# Editing a nanobody against a CBM20 domain-containing protein

The target is a CBM20 domain-containing protein from Verrucomicrobiota.

Target sequence: MKKTTTKITKAASSSSRPAAARPARKAPAKKPAARTTSTKINATIDVGFGNTLYIRGEGPGLSWDRGLAMDCTADDQWTITISDAATPIVFKFLLNDTTWCAGNDYTVEPGGSTTVTPIF

Starting nanobody, numbered sequentially along the chain: QVQLQESGGGLVQAGGSLRLSCAASGSTSSISQMGWYRQAPGKEREFVAGIMGRSKKYYADSVKGRFTISRDNDTVYLQMNSLKPEDTAVYYCAAIVIDIRLGRLQIFYWGQGTQVTVSS

Co-folded model of the target and the binder:
């Protein structure tokens, strides 16, 4: 067996017309630049080889229905950066997007950084 | 896409040693875990050894103390000492990638395998 891949492919079948819509060429209005907030969420946990830590929650790009795989940056360190949060991020961790960690949801303020040790 | 190429297999007498290598190519910066599995005829593929991140090493109980895994950039090595006939199998390299374009999904890539035969 040479290659094993698990993928999720989104099928989008929209569009009644090409996007040659009216070029509304208005350059974006020069509003004060929105503050770009970078919020970092770290977890310290050894989940074993072949497993990946996922995050679900409330925040930009997050949902409670499907997790995002976190990046493994060191032996037992997992991280993800959430851009543009405007309210506290509420989150929880899963192994392989199937098994929830124990305990209550975690929170982090926009622009903040948090490191936690989830229990499974 | 990641491609894996194993080398180093062969025929060896019991008690002998072999060193397997697996070179990854393609989009390798997103590889979070690399390791080795093996499959003997008529048996299921089983975990042998793995590296998570840059340094956390895992071994199956049946090989602890005899096998050593190491990683240098995108190449992973398996030093196999004190080989036994029970170690006879096809050895597969595996790489685990988090693919952010597919919604941060975990993907397994596999090499073609290299035969290790340990004669008594």
């Amino acid at each position: 067996m040479k290659k094993t891949t698990t993928k999720i492919t989104k099928a989008a079948s929209s569009s009644s017309r090409p996007a040659a819509a009216r070029p509304a060429r208005k350059a974006p209005a020069k509003k004060p630049a929105a503050r770009t907030t970078s919020t970092k969420i770290n977890a310290t946990i050894d989940v074993g080889f072949g497993n990946t830590l996922y995050i679900r929650g409330e925040g930009p790009g997050l949902s409670w229905d499907r997790g995002l795989a976190m990046d493994c940056t060191a032996d037992d360190q997992w991280t993800i950066t959430i851009s543009d949060a405007a309210t506290p991020i509420v989150f929880k961790f899963l192994l392989n997007d199937t098994t929830w960690c124990a305990g209550n949801d975690y929170t982090v303020e926009p622009g903040g950084s948090t490191t936690v040790t989830p229990i499974f | 896409q990641v491609q894996l190429q194993e080398s180093g297999g062969g025929l060896v007498q019991a008690g002998g040693s072999l060193r397997l290598s697996c070179a990854a190519s393609g989009s390798t910066s997103s590889i979070s875990q690399m390791g080795w599995y093996r499959q003997a005829p008529g048996k299921e593929r089983e975990f042998v050894a793995g590296i998570m991140g840059r340094s956390k090493k895992y071994y199956a109980d049946s090989v602890k103390g005899r096998f050593t895994i190491s990683r240098d950039n995108d190449t992973v090595y398996l030093q196999m000492n004190s080989l036994k006939p029970e170690d006879t199998a096809v050895y597969y390299c595996a790489a685990i990638v988090i693919d952010i374009r597919l919604g941060r999904l975990q993907i397994f890539y596999w090499g073609q395998g290299t035969q290790v035969t340990v004669s008594s």

Every structure here is computed, and every outcome comes from comparing predicted interfaces rather than from measurement.

## I51→F + I107→Y

I51→F + I107→Y is predicted to be unfavorable for binding. In the starting binder, I51 in CDR2 only grazes target F49, and I107 in CDR3 makes no lasting contact. With both aromatics in, the variant has no reliable pose. The larger rings may disturb the nanobody's own packing, but neither edit can be singled out.

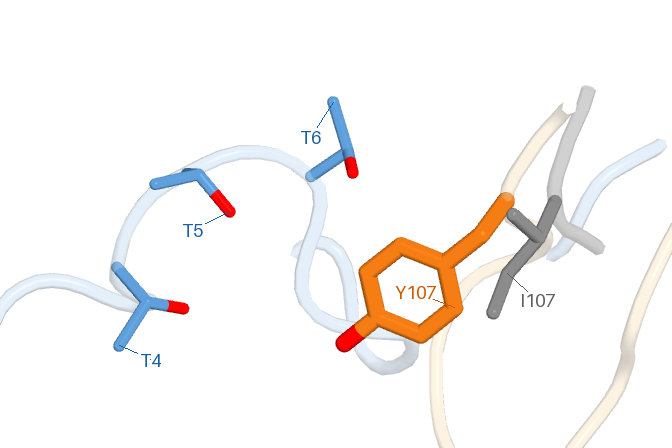
I107→Y near target T4, T5 and T6, with the old side chain in gray, the new one in orange and target residues in blue. Here and below, any dashes link polar atoms that lie close in one sampled model; the text counts only contacts that most of the models share.

## G35→D

As far as binding the target goes, G35→D is expected to be detrimental. Binder G35, in CDR1, lies at the edge of target F49, whose ring rests against the binder's Q33, Y37, F47 and Y58. With aspartate there, no convincing complex emerges. Glycine probably leaves room for the ring, while aspartate adds bulk and a charge that is costly to bury.

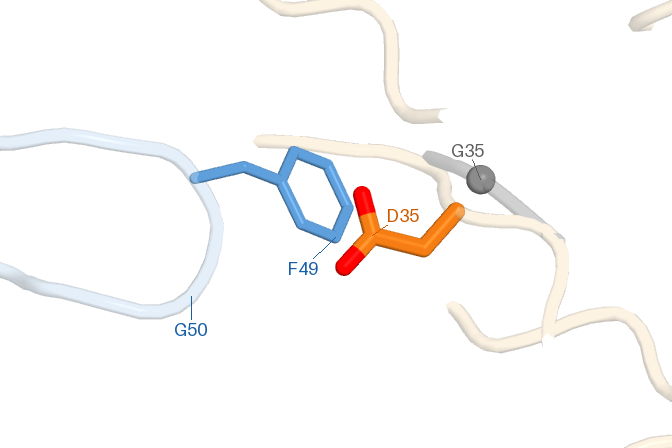
G35→D laid onto the earlier design's pose, with target F49 and G50.

## Q106→E

The Q106→E change helps predicted binding by a wide margin. In CDR3, the glutamine hydrogen-bonds to target T52 and the backbone of target G50, and reaches target Y54 through its own backbone. Glutamate gives up the G50 bond, but its side chain bonds to both T52 and Y54 and packs against T52. A carboxylate is a strong acceptor, which plausibly suits these two hydroxyl-bearing residues.

Elsewhere, binder K56 gains a salt bridge to target D76, and binder I96 loses touch with target F49. This variant becomes the best design so far.

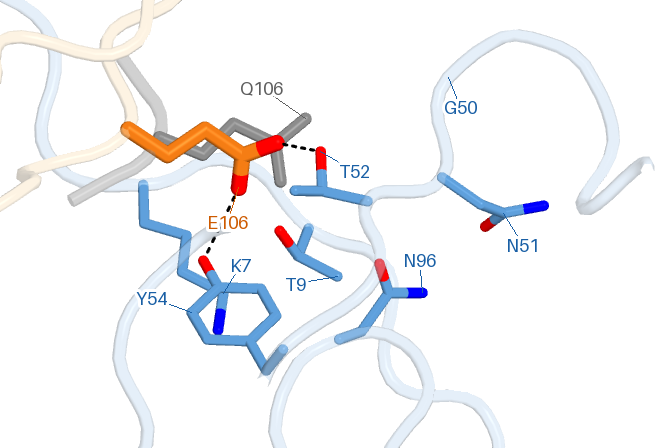
Q106→E among target G50, N51, T52 and Y54.

## S30→R + F108→S

Here's my read on S30→R + F108→S: probably a gain in affinity, going by the prediction. Binder position 30, in CDR1, has no persistent target contact as either serine or arginine. In CDR3, F108 leans on target I8 in the current model, and serine gives that up. The contacts don't explain the gain, and the credit can't be divided. Both edits carry forward.

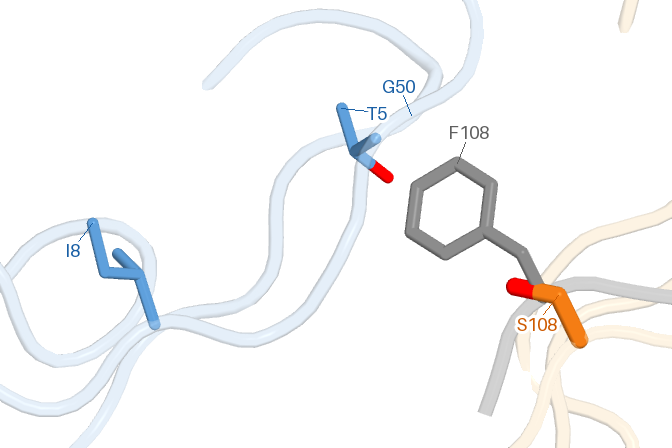
F108→S with target T5, I8 and G50.

## G35→Y + M52→L

With G35→Y + M52→L in place, the target is predicted to be engaged far worse than by the best design so far. Binder M52, in CDR2, nestles against target V47, C72 and W78, while G35 borders target F49. The variant finds no dependable pose. Tyrosine could crowd F49, and branched leucine may fit less well than flexible methionine. Either or both could be responsible.

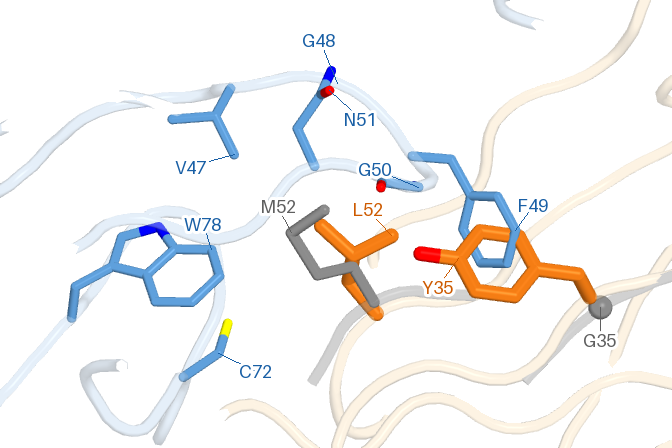
G35→Y + M52→L laid onto the earlier design's pose, with target V47, F49, C72 and W78.

## I51→E + G103→Y

I51→E + G103→Y, compared with the best design so far, produces much looser binding in the model. Binder I51 only brushes target F49, and G103 in CDR3 does the same with target L68. After the edits, the binder can't be placed with confidence. Such light contacts explain little, but position 51 usually faces a nanobody's core, where a charge is unwelcome, and glycine may let CDR3 bend in a way tyrosine resists.

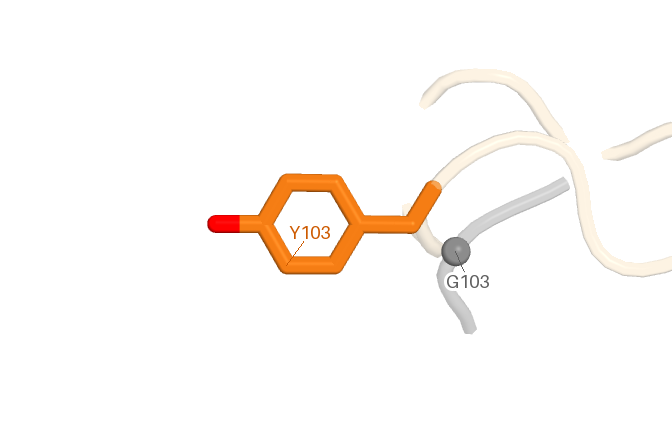
G103→Y laid onto the earlier design's pose, with no target residue close enough to draw.

## I98→N + R104→N

I98→N + R104→N is predicted to be strongly unfavorable for binding. Both positions are in CDR3. I98 rests on target A69, while R104 lies against target L68 and I80, hydrogen-bonds to the backbone of A69 and forms a salt bridge with D71. The double asparagine variant has no trustworthy pose. Two short, polar side chains probably cover this largely nonpolar patch poorly, though their separate effects are unknown.

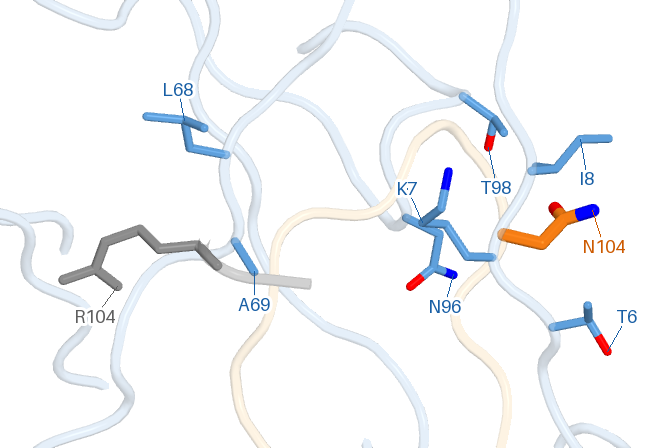
R104→N laid onto the earlier design's pose, with target residues including L68 and A69.

## G35→D on the updated design

As far as predicted binding goes, G35→D is highly detrimental on this background, which now carries R30, E106 and S108. The binder's glycine still sits just beside target F49, and aspartate again leaves the complex without a settled pose. Improvements elsewhere don't appear to make room for a charged side chain here.

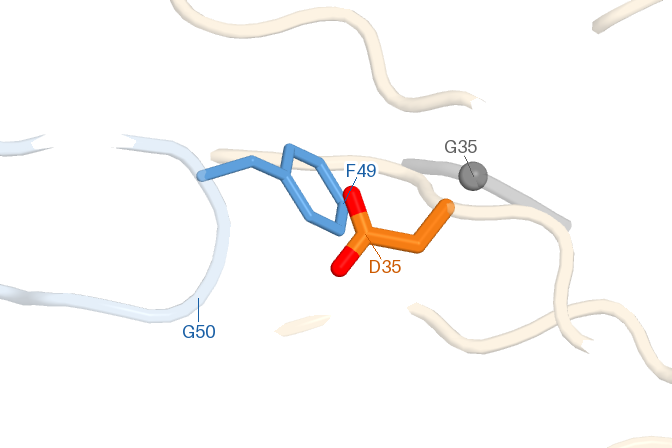
G35→D laid onto the earlier design's pose, next to target F49 and G50.

## S55→Y

The S55→Y change hurts binding in the prediction. Binder S55, in CDR2, holds target D75 with two hydrogen bonds, one from its backbone and one from its side chain. Tyrosine loses both and hardly meets D75 at all. It has a hydroxyl too, but at the far end of a ring, so serine's short reach is probably what suits this spot.

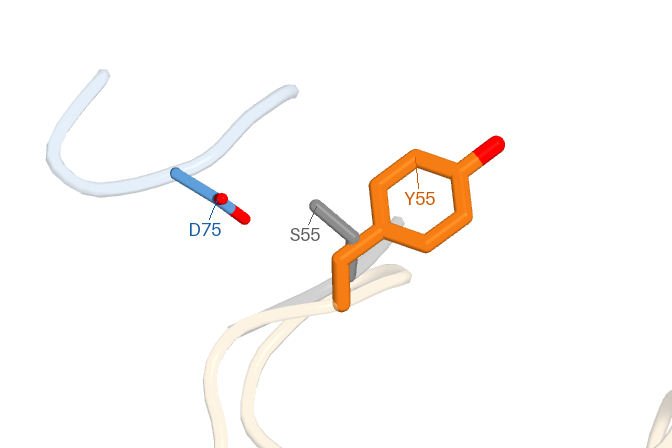
S55→Y beside target D75.

## I51→L

My read on I51→L: probably no real difference in predicted affinity. Leucine skims target F49 just as isoleucine does, and binder R54 picks up a contact with target A74 without evident benefit. A similarly sized hydrophobic residue seems to be tolerated, as expected for a mainly structural position. The design keeps I51.

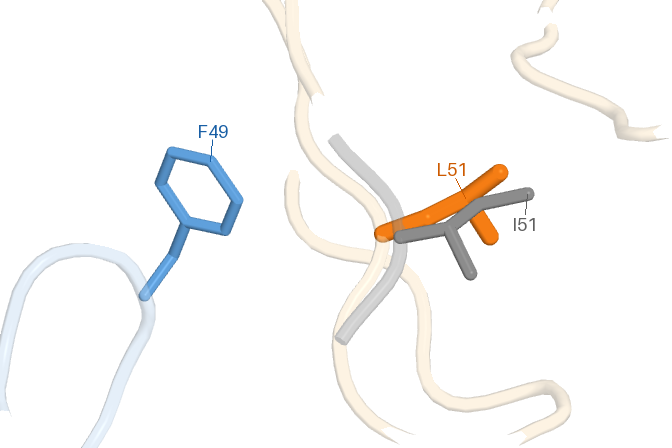
I51→L near target F49.

## G50→Y

With G50→Y in the binder, the modelled target is engaged far worse than by the best design so far. This CDR2 glycine, like G35, makes only glancing contact with target F49, and the tyrosine variant yields no credible pose. The likely reason is that the new ring takes up space F49 needs. A residue with almost no contacts can still matter for the room it leaves.

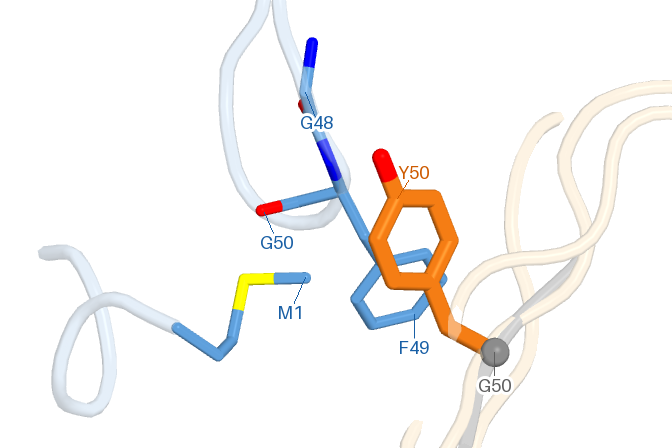
Binder G50→Y laid onto the earlier design's pose, with target G48, F49 and G50.

## M52→I + E106→R

M52→I + E106→R produces much looser computed binding than the best design so far. At binder position 52, isoleucine packs against target G48 and F49 instead of V47, C72 and W78. At 106, arginine still bonds to target T52, packs against it and reaches the backbone of target G50, but the bond to Y54 is gone.

Two salt bridges also disappear: binder K56 to target D76, and binder R104 to target D71. Shorter reach at 52 and reversed charge at 106 are both plausible causes, and this variant can't separate them.

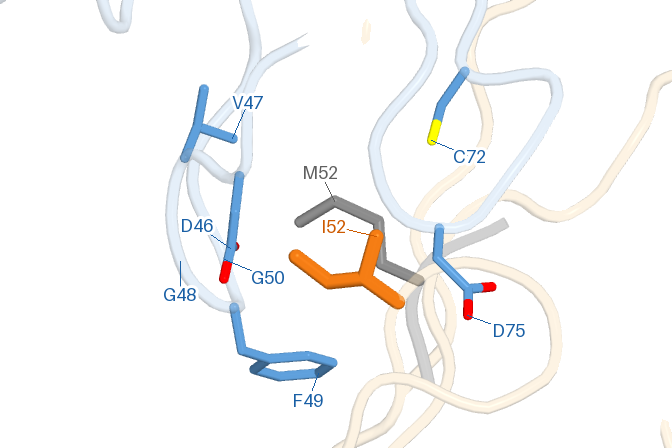
M52→I with target V47, G48, F49 and C72.

## R104→Y

R104→Y is predicted to be strongly favorable for binding. Binder arginine has a salt bridge to target D71, contacts with L68 and I80, and a hydrogen bond to the backbone of A69. Tyrosine trades these for packing against A69 and I80, a backbone-to-backbone bond with A69, and a hydrogen bond to the backbone of target T81.

The pose shifts, too. Binder I98 now also touches target M70 and D71, and R30 bonds to the backbone of target C72. A flat ring with a polar tip seems to suit this patch, covering nonpolar surface while still reaching exposed backbone. This is the new best design so far.

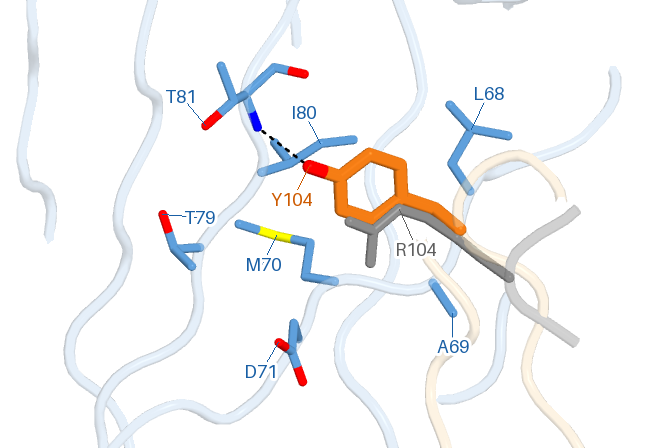
R104→Y with target L68, A69, D71, I80 and T81.

## Q33→Y

As far as binding the target goes, Q33→Y is expected to be very detrimental. In CDR1, the glutamine does two jobs: it lies against target F49 and hydrogen-bonds to the backbone of target G50 and N51. With tyrosine, no reliable pose is found. The ring is probably too bulky here, and it can't reproduce the amide's bonding geometry.

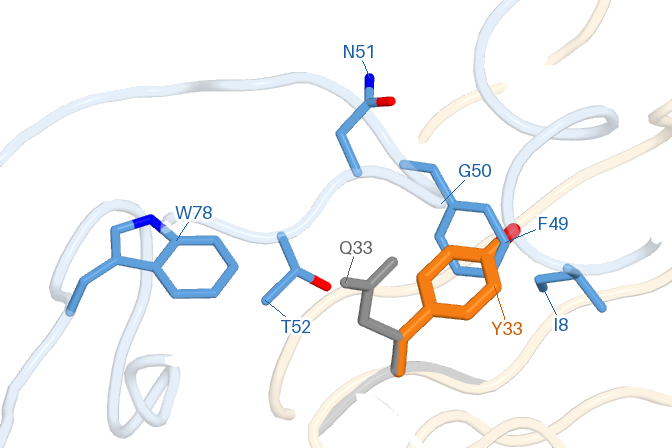
Q33→Y with target F49, G50, N51 and W78.

## M34→Y

The M34→Y change badly hurts predicted binding. Either residue at this CDR1 position makes only faint contact with target F49, but the pose moves. Binder S32 gains a contact with target C72, while R30 loses its bond to the C72 backbone, and the backbones of binder R54 and S55 let go of target D75. Position 34 normally points into the nanobody's core, so a larger side chain may displace the loops from within.

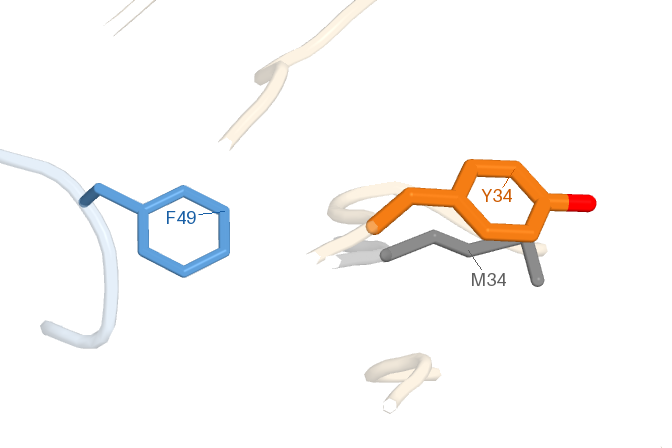
M34→Y near target F49.

## Y59→D

My read on Y59→D: probably no real change in modelled affinity. Neither tyrosine nor aspartate at this CDR2 position keeps up any contact with the target. The pose shifts, but the position seems to lie outside the binding surface. The design keeps Y59.

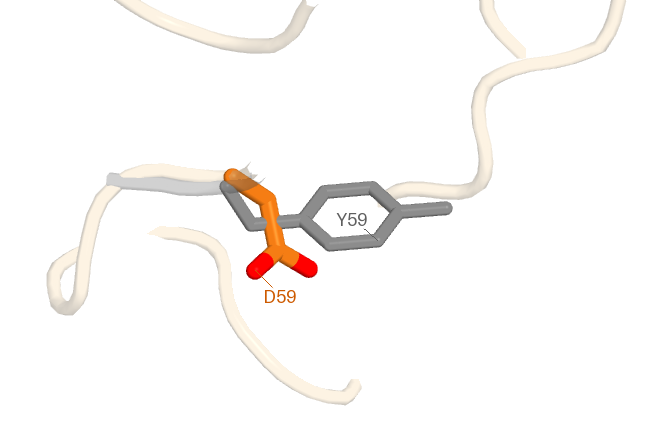
Y59→D, with no target residue close enough to draw.

## The final design

The best design overall carries S30→R + R104→Y + Q106→E + F108→S. It has a confidently modelled interface and is predicted to bind far better than the start.

Final sequence: QVQLQESGGGLVQAGGSLRLSCAASGSTSRISQMGWYRQAPGKEREFVAGIMGRSKKYYADSVKGRFTISRDNDTVYLQMNSLKPEDTAVYYCAAIVIDIRLGYLEISYWGQGTQVTVSS

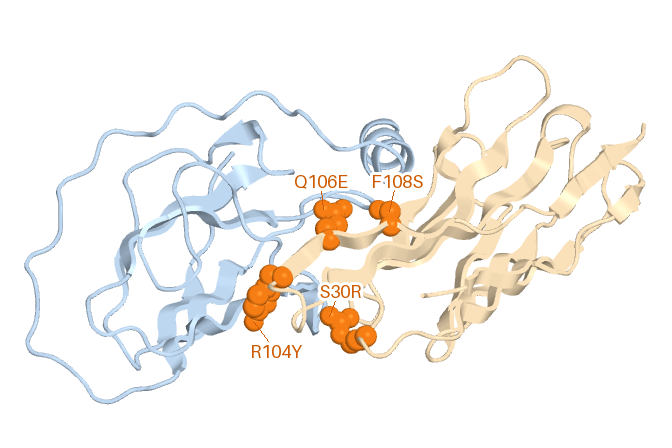
The final complex, with the target in pale blue, the binder in pale orange and side chains that differ from the start as orange spheres.

## What this target wants

The predictions favor a roomy, largely aromatic pocket for target F49, lined by binder Q33, Y37, F47, M52 and Y58, with glycines at 35 and 50. Q33's amide also holds the neighboring target backbone, and the long, flexible M52 reaches target C72 and W78.

For the target's acidic residues, they favor hydrogen-bond donors and positive charge on the binder: a small S55 at D75, K56 at D46 and D76, and Y58 at D46. R30 also pairs with target D71 in the final model, although its contribution was never isolated.

In CDR3, the clearest predicted gains come from glutamate at 106, facing target T52 and Y54, and tyrosine at 104, lying over target A69 and I80 and bonding to the backbone of T81. Nonpolar I98 extends that contact across target A69 to D71.

The predictions argue against aspartate at binder position 35 and tyrosine at 33, 34, 50 or 55. Branched residues at 52, arginine at 106 and asparagine at 98 and 104 also look risky, but were tried only in pairs. Leucine at 51 and aspartate at 59 appear tolerated, with no predicted benefit.